The target is a DUF4278 domain-containing protein from the cyanobacterium Leptolyngbya sp. FACHB-261, and the sequence may represent just one domain. Its binding site spans several strands and adjoining loops, mixing aromatic and aliphatic side chains with polar groups and accessible backbone.

Target sequence: MRTTTFGTLPIGATFYYLGHAAIKLVSGGLNTPGKFKGLHESDHPGWNIYNGDAVIAAQLPDPNREPSSPN

The binder is an antibody Fv, numbered sequentially along each chain.

Starting sequences: VH: EVQLQQSGPELVKPGASVKMSCKASGYTFIKYPMHWVKQKPGQGLEWIGFIFPQYDIIKYNEKFKGKATLTSDKSSSTAYMELSSLTSKDSAVYYCARLPTPFYSTAYWGQGTTLTVSS VL: DVLMTQTPLSLPVSLGDQASISCRSSQSLDDDKSYVDVEWYLQKPGQSPKLLIYKISNRFSGVPDRFSGSGSGTDFTLKISRVEAEDLGVYYCFQQIGSRFTFGGGTKLEIK

The two are predicted to dock like this:
């Protein structure tokens, strides 16, 4: 997992924000917030977050990559 | 029981720096941001910034960039704020706080550290 | 950045009165489709602030039901249905948008 910013994430990505698991709902604009929700939070229109806010990205699986500890 | 214990009052001269502390207990320190808040005598609350110790993520209110420096010591569960180039405008009570997020709905505040800058 | 403007600055009341405190943001915190973390705090003299309301309208544990929060968009309100002596102090609204945080200027609730 790596530190990045919210704006670098694709819509639908799972990430961690301030210690809690979340999913990206809407990308932000230049001066307008995007939206996220808690990973298992249903029926929520989304909490505001800015593209420049720090988040922790889960590394996406590479379909061609072997598991770590190969063999 | 969650507690945020702040360091004692400071009396300093203009131009100096001061470093104050906030020791957390009763929860896992590195998993939550620690916020700092300024309150001048008889005035309102002003957000300074936070540090998220697990990843050393730091965010400042633009007004306090260059004035405040936030650090932490994970082994002692202690957050620090250093204020530099002090003037009388920095005289205030400074709070550390763990504030609510969309994910949890509790707030914990330290007792405050009084800083007096006088010549 | 978002500015939170509280009104009134001072609210003199008699015990038992209803009190209403307004907080207005400089830009919409929610376009009627999002939740924003708007909170209300009470600070009594010589004490640290205490959480009353989180997520616009939810009372924190132990907060009496005479306190209620409401609002959306740019306009948020804290109401106290019957003011008691323990309610006196300074009230602050507070907003969180991502990693950006802003207090309102405060409203002093005091006896006439």

All structures and binding effects here are computed, not measured. Each candidate is built on the best design so far, the template, and compared with it.

At the start, heavy-chain CDR-H2 lies against target Leu18, Gly19, Ala54 and Ile56, while CDR-H3 reaches target His20, Phe36 and Trp47. Light-chain CDR-L1 meets target Lys35 and the stretch from His44 to Trp47, and CDR-L3 engages target Tyr17, Asn48, Tyr50 and Asp53.

## Candidate 1

Heavy-chain Phe52 to Asn, with light-chain Ser34 to Asp, Ile97 to Asn and Arg100 to Ala, is predicted to be strongly affinity-reducing. In the template, heavy-chain Phe52 covers target Leu18 and Gly19, light-chain Ser34 hydrogen-bonds to target Lys35, and light-chain Ile97 and Arg100 lean on target Tyr50. The candidate cannot be placed reliably, so its contacts are unknown. Stripping nonpolar surface from both chains at once is a plausible cause.

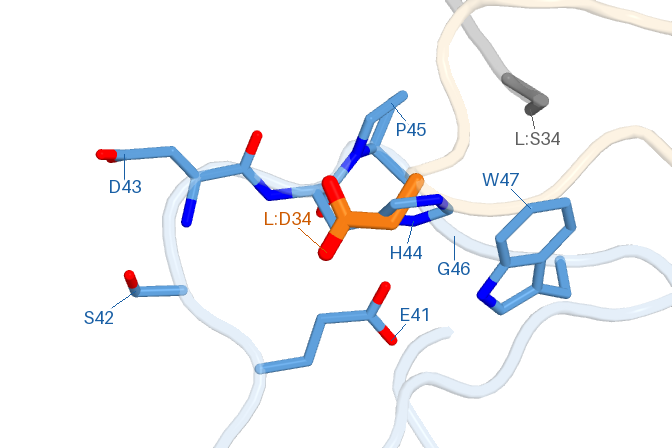
Light-chain Ser34 to Asp, laid onto the template's pose near target Glu41 through Trp47, with the old side chain gray, the new one orange and target residues blue. These views use one predicted model apiece and draw its polar contacts as dashes; the description keeps to bonds found in a majority of the models.

## Candidate 2

With heavy-chain Tyr55 to His and Pro102 to Trp, the target is predicted to find the antibody a tighter partner. Heavy-chain His55 keeps the tyrosine's contact with target Ile56. Heavy-chain Pro102 touched only target Trp47, whereas the tryptophan also reaches target Tyr17, His20, Phe36 and Gly38, while heavy-chain Phe103 gives up target Phe36. A broad indole suits such an aromatic hollow and is the likelier source of the gain, though it is not tested alone. Both substitutions enter the template.

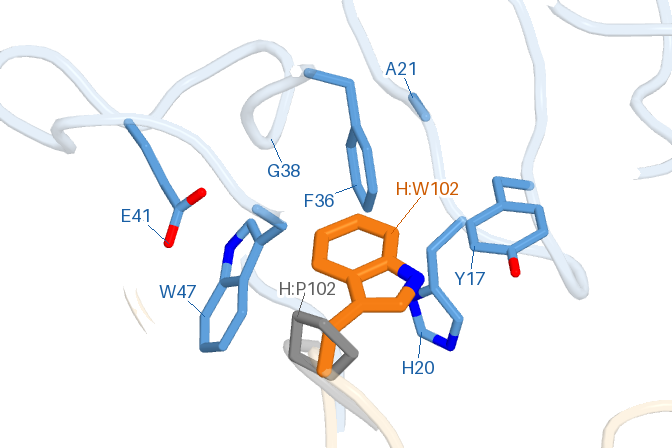
Heavy-chain Pro102 to Trp, with target Tyr17, His20, Phe36, Gly38 and Trp47.

## Candidate 3

Heavy-chain His55 to Thr, plus light-chain Lys33 to Tyr and Tyr35 to Ile, sends predicted binding downward. The short heavy-chain threonine no longer reaches target Ile56. Light-chain Tyr33 only grazes target Pro45, and Ile35 keeps target His44 and Trp47 but loses Pro45. Both light-chain positions lose their backbone hydrogen bonds with target Gly46, and light-chain Ser99 lets go of target Tyr17. The loss seems spread across several loops.

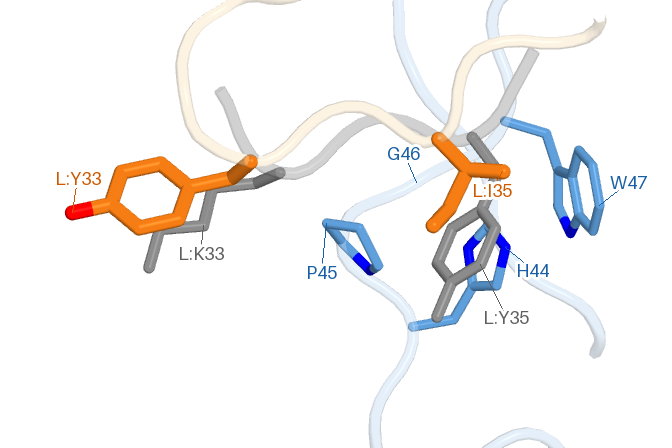
Light-chain Tyr35 to Ile and Lys33 to Tyr, beside target His44, Pro45, Gly46 and Trp47.

## Candidate 4

On introducing heavy-chain Phe103 to Ile and light-chain Lys33 to Trp and Gly98 to Ser, modelled binding deteriorates sharply against the template. Heavy-chain Ile103 still touches target His20, while light-chain Trp33 leaves target Pro45 and Gly46 for Lys35. Light-chain Gly98 made backbone hydrogen bonds to target Tyr17 and Asn48; the serine makes neither and rests against target Tyr50. Neighboring light-chain Ser99 also loses target Tyr17. Glycine may allow a close approach or backbone conformation that even a small side chain prevents.

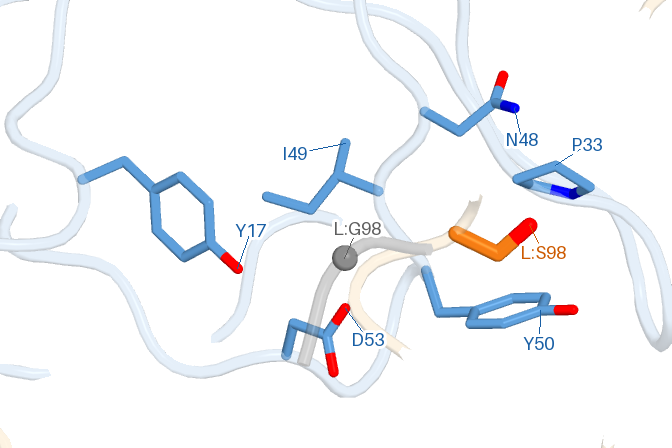
Light-chain Gly98 to Ser, with target Tyr17, Asn48, Tyr50 and Asp53.

## Candidate 5

Given heavy-chain Phe52 to Tyr and light-chain Ser34 to Glu, the antibody's hold is expected to loosen. Heavy-chain Tyr52 still covers target Leu18 and Gly19 and adds a hydrogen bond to the Gly19 backbone. Light-chain Glu34 loses the serine's bond to target Lys35 and forms no salt bridge in its place. A hydrogen bond has to repay the cost of shedding water, so gaining one need not help, but either substitution could be responsible.

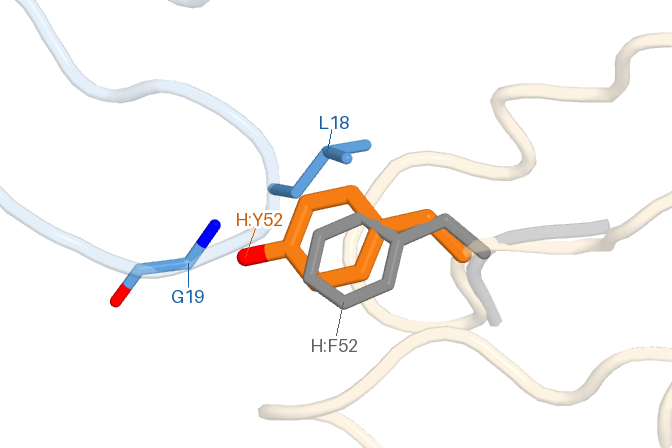
Heavy-chain Phe52 to Tyr, with target Leu18 and Gly19.

## Candidate 6

From light-chain Ser34 to Gly and Tyr35 to Gln, essentially no effect on affinity is expected, and the template stays. The glycine gives up the hydrogen bond to target Lys35. The glutamine lies along target His44 through Trp47 much as the tyrosine did, though without the backbone bond to Gly46. Neither bond appears indispensable, and an extended polar side chain can apparently stand in for the ring.

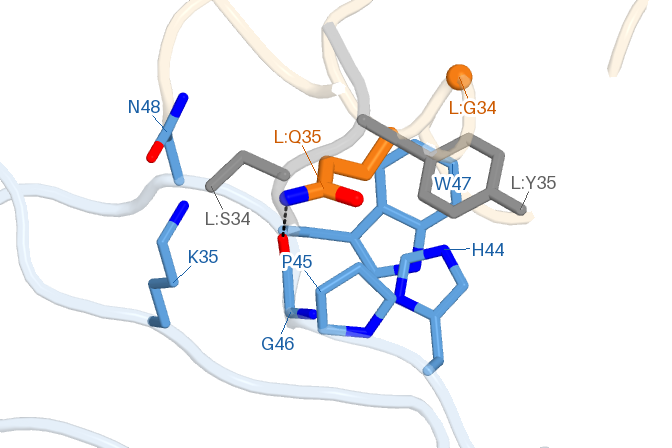
Light-chain Tyr35 to Gln and Ser34 to Gly, near target Lys35 and His44 through Asn48.

## Candidate 7

Light-chain Leu29 to Tyr and Ser99 to Asp are together predicted to be affinity-reducing. Light-chain Tyr29 trades a glancing contact with target Asn48 for one with target Pro33. Light-chain Asp99 keeps the backbone bonds to target Tyr17 and Asp53, but loses the serine's side-chain bond to Tyr17 and sets a negative charge beside Asp53. That repulsion probably contributes. Heavy-chain Trp102 also cedes target His20 and Gly38 to its neighbors in CDR-H3.

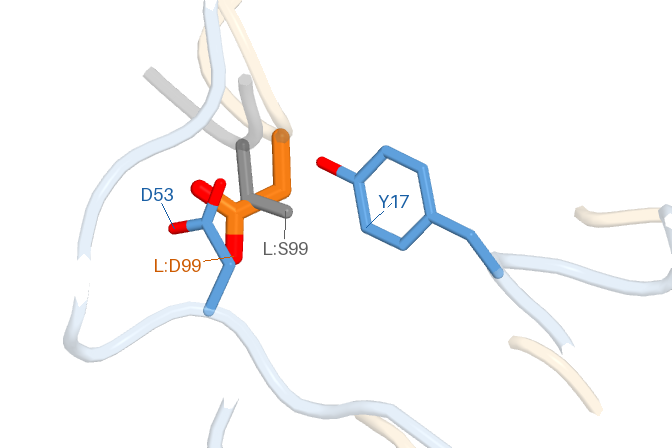
Light-chain Ser99 to Asp, with target Tyr17 and Asp53.

## Candidate 8

If heavy-chain Phe50 to Leu and light-chain Arg100 to Ala are built in, the target should find a far looser partner, by prediction. Heavy-chain Leu50 scarcely reaches target Leu18, and light-chain Ala100 scarcely reaches target Tyr50; both longer originals sat firmly against these partners. Light-chain Gln27 also loses its bond to target Tyr50, as does light-chain Ser99 its side-chain bond to target Tyr17. Shortening both side chains probably leaves gaps in the interface.

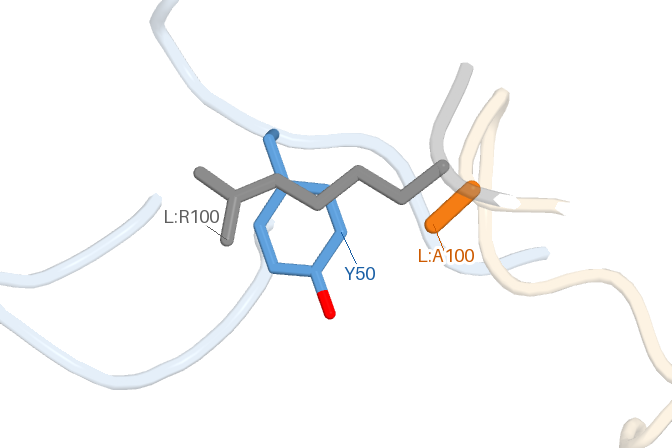
Light-chain Arg100 to Ala, with target Tyr50.

## Candidate 9

For heavy-chain Phe52 to Leu and Ile57 to Asn, the computed direction of binding is steeply downward. The leucine still contacts target Leu18 and Gly19, while the asparagine only brushes target Ala54, which the isoleucine covered. These modest contact changes do not explain so large a drop. A flat ring may fit over the target glycine better than a branched chain, and an amide may suit the nonpolar patch poorly.

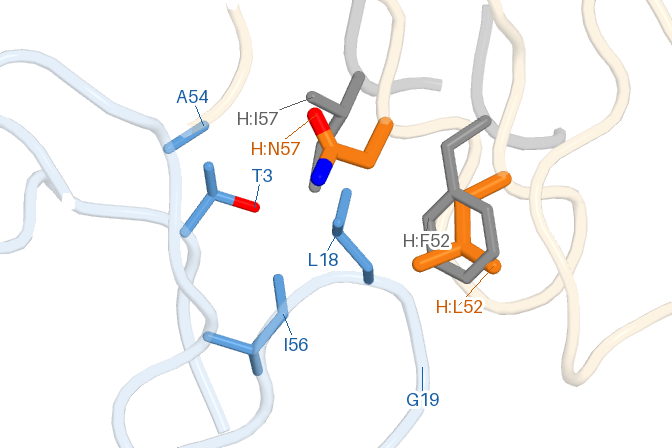
Heavy-chain Phe52 to Leu and Ile57 to Asn, with target Thr3, Leu18, Gly19, Ala54 and Ile56.

## Candidate 10

With heavy-chain Phe52 to His, His55 to Tyr and Ile57 to Phe, plus light-chain Lys33 to Tyr, predicted binding falls far below the template's. No trustworthy arrangement of the complex emerges. The heavy-chain substitutions rework the surface facing target Leu18, Gly19, Ala54 and Ile56, and the light-chain one alters a contact with target Pro45 and Gly46. Tyr55 was present in the starting heavy chain, making it the least likely culprit.

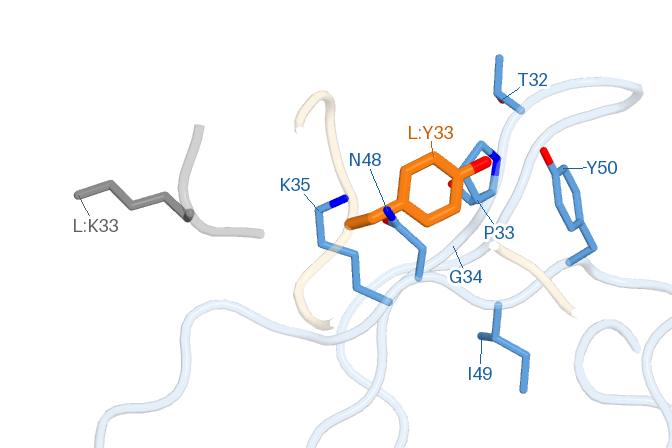
Light-chain Lys33 to Tyr, laid onto the template's pose near target Thr32 through Lys35 and Asn48 through Tyr50.

## Candidate 11

When heavy-chain Phe52 to His and Phe103 to Ile accompany light-chain Tyr35 to Phe and Ser99 to Pro, the modelled hold loosens greatly. The antibody sits differently on the target. Heavy-chain His52 moves to target Tyr16, heavy-chain Ile103 to target Glu41 and Trp47, and light-chain Phe35 to target Tyr17, Leu18, Phe36 and Trp47. Light-chain Pro99 makes no lasting contact. Proline has neither serine's hydroxyl nor its backbone NH, which may help unseat CDR-L3.

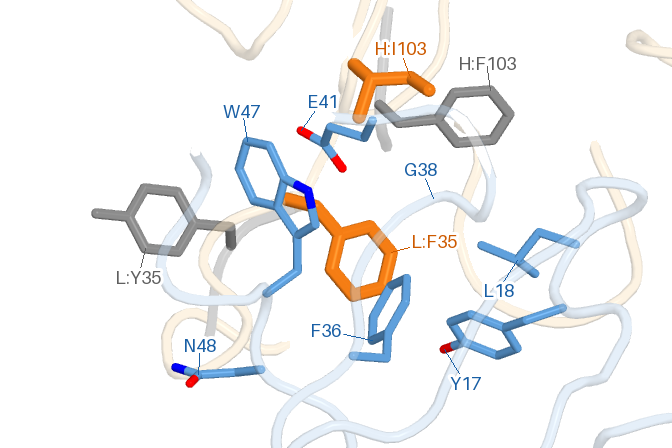
Light-chain Tyr35 to Phe and heavy-chain Phe103 to Ile, with the old binder laid onto the new pose near target Tyr17, Leu18, Phe36, Glu41 and Trp47.

## Candidate 12

The expected effect of light-chain Tyr35 to Phe and Ser99 to Lys on affinity is severely detrimental. The complex is too uncertain for contacts to be read. Since glutamine was tolerated at light-chain position 35, the lysine is the stronger suspect. Although its charge complements target Asp53, it may be too long for the serine's place between that residue and target Tyr17.

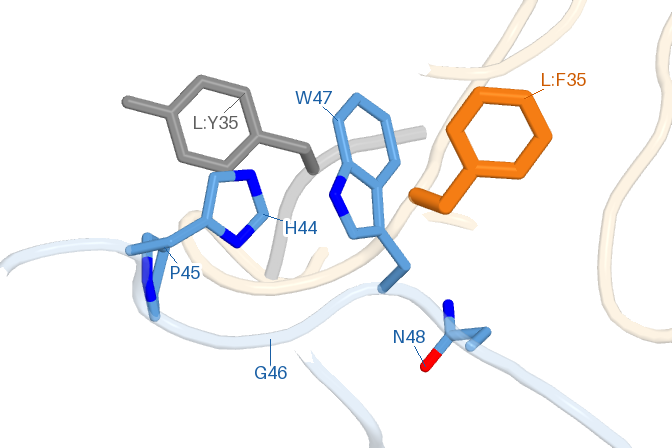
Light-chain Tyr35 to Phe, laid onto the template's pose beside target His44 through Asn48.

## Candidate 13

Heavy-chain Phe103 to Tyr, with light-chain Asp31 to Asn and Val36 to Thr, is predicted to be affinity-enhancing. Heavy-chain Tyr103 stays against target His20, and light-chain Thr36 skims target Asn48 as the valine did. Light-chain Asn31 actually forfeits a salt bridge with target Lys35. The gains appear elsewhere: heavy-chain Trp102 hydrogen-bonds to the backbone of target Tyr17, and heavy-chain Ile57 reaches target Ile56. This suggests better seating overall, with no single substitution identifiable as the cause. All three enter the template.

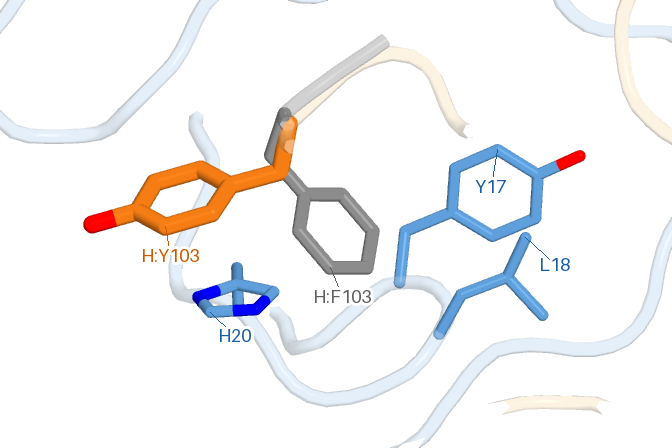
Heavy-chain Phe103 to Tyr, with target Tyr17, Leu18 and His20.

## Candidate 14

Add heavy-chain Tyr104 to Arg and light-chain Lys33 to Asn, and the target is predicted to find an essentially unchanged partner. The arginine drops the tyrosine's contact with target His20. Light-chain Lys33, which in this template only grazes target Pro45, gives way to an asparagine bonded to the backbone of target Gly46. Heavy-chain Tyr103 gains contact and a hydrogen bond with target Leu18. Gains and losses may cancel, and the template is retained.

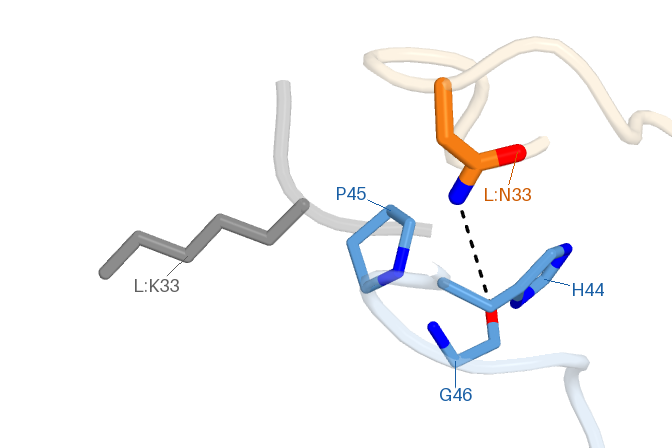
Light-chain Lys33 to Asn, with the old binder laid onto the new pose beside target His44, Pro45 and Gly46.

## Candidate 15

Heavy-chain Phe50 to Tyr and Tyr103 to Lys, with light-chain Asp30 to Tyr and Ser99 to Tyr, drive predicted binding far downward. The heavy-chain replacements still touch target Leu18 and His20, respectively, and light-chain Tyr30 remains peripheral. Light-chain Tyr99 lies against target Tyr17 and Leu18 but loses all the serine's hydrogen bonds. Light-chain Gln27 and Ile97 release target Tyr50, and heavy-chain Trp102 loses its bond to target Tyr17. The bulky ring plausibly displaces CDR-L3, and a new salt bridge from heavy-chain Lys59 to target Asp53 does not compensate.

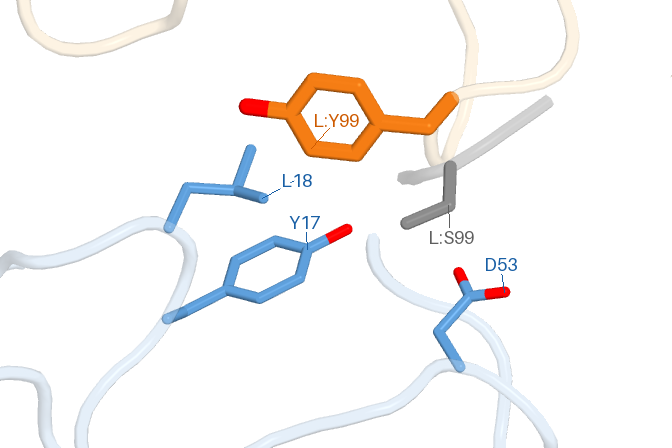
Light-chain Ser99 to Tyr, with target Tyr17, Leu18 and Asp53.

## Candidate 16

With light-chain Tyr35 to Trp and Lys55 to Gly, computed binding weakens relative to the template. Despite its size, the tryptophan keeps only target Trp47, losing His44 and Pro45. The glycine removes the lysine's contact with target Trp47, and some hydrogen bonds to target Tyr17 and Tyr50 disappear too. Leaving the target's indole less well covered is one likely cost.

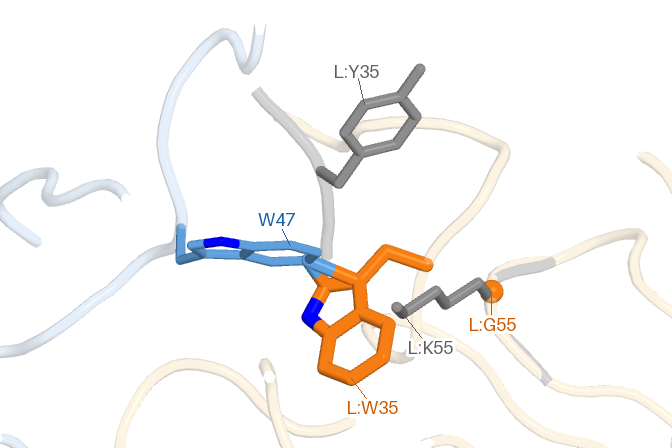
Light-chain Tyr35 to Trp and Lys55 to Gly, with the old binder laid onto the new pose beside target Trp47.

## Candidate 17

Provided heavy-chain Tyr104 to Arg and light-chain Lys33 to Asn, Asp37 to Leu and Val38 to Leu are present, the hold is predicted to tighten. The arginine again leaves target His20, and the asparagine now only skirts target His44 and Pro45. That pair was neutral in candidate 14, which points to the leucines. Light-chain Leu37 settles against target Trp47, where the aspartate made no stable contact, so nonpolar cover for the indole is the likeliest benefit. Light-chain Leu38 stays clear of the target, though it could shape the loop. Heavy-chain Lys59 also pairs with target Asp53, and heavy-chain Tyr103 engages target Leu18. All four substitutions are kept.

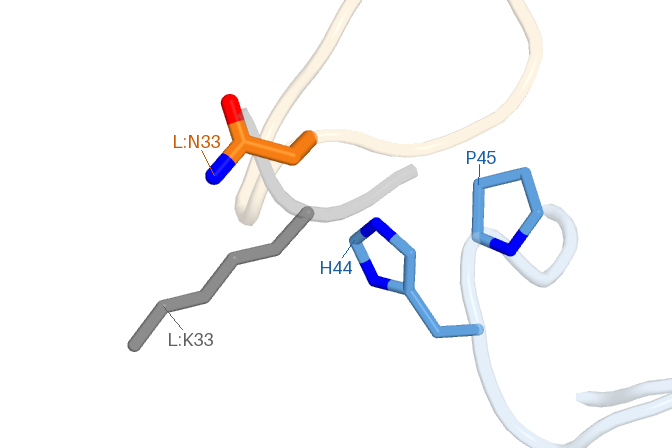
Light-chain Lys33 to Asn, with target His44 and Pro45.

Candidate 17 is the best design overall, combining its own substitutions with those of candidates 2 and 13. Its modelled interface is confident, and it is predicted to bind far better than the starting antibody.

Final sequences: VH: EVQLQQSGPELVKPGASVKMSCKASGYTFIKYPMHWVKQKPGQGLEWIGFIFPQHDIIKYNEKFKGKATLTSDKSSSTAYMELSSLTSKDSAVYYCARLPTWYRSTAYWGQGTTLTVSS VL: DVLMTQTPLSLPVSLGDQASISCRSSQSLDNDNSYTLLEWYLQKPGQSPKLLIYKISNRFSGVPDRFSGSGSGTDFTLKISRVEAEDLGVYYCFQQIGSRFTFGGGTKLEIK

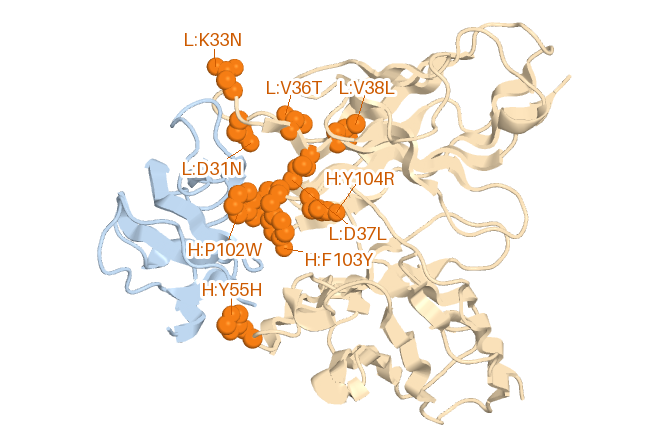
The final complex, with the target pale blue, the binder pale orange and side chains that differ from the start as orange spheres.

The predictions favor a large aromatic at heavy-chain 102, with tryptophan filling the hollow among target Tyr17, His20, Phe36 and Trp47, and tyrosine beside it at 103. Around target Leu18, Gly19, Ala54 and Ile56, they favor phenylalanine at heavy-chain 50 and 52, a ring at 55 and isoleucine at 57. Target Trp47 is best covered by light-chain Leu37, Lys55 and Tyr35, although glutamine is tolerated at 35. In CDR-L3, small light-chain Gly98 and Ser99 supply the hydrogen bonds to target Tyr17, Asn48 and Asp53, while light-chain Ile97 and Arg100 flank target Tyr50.

Since substitutions always come in groups, these preferences are inferences. The predictions argue against charge, bulk or proline at light-chain 99, a side chain at light-chain 98, and smaller or more polar residues on the heavy-chain surface facing target Leu18. Individual polar contacts with target Lys35 appear more expendable.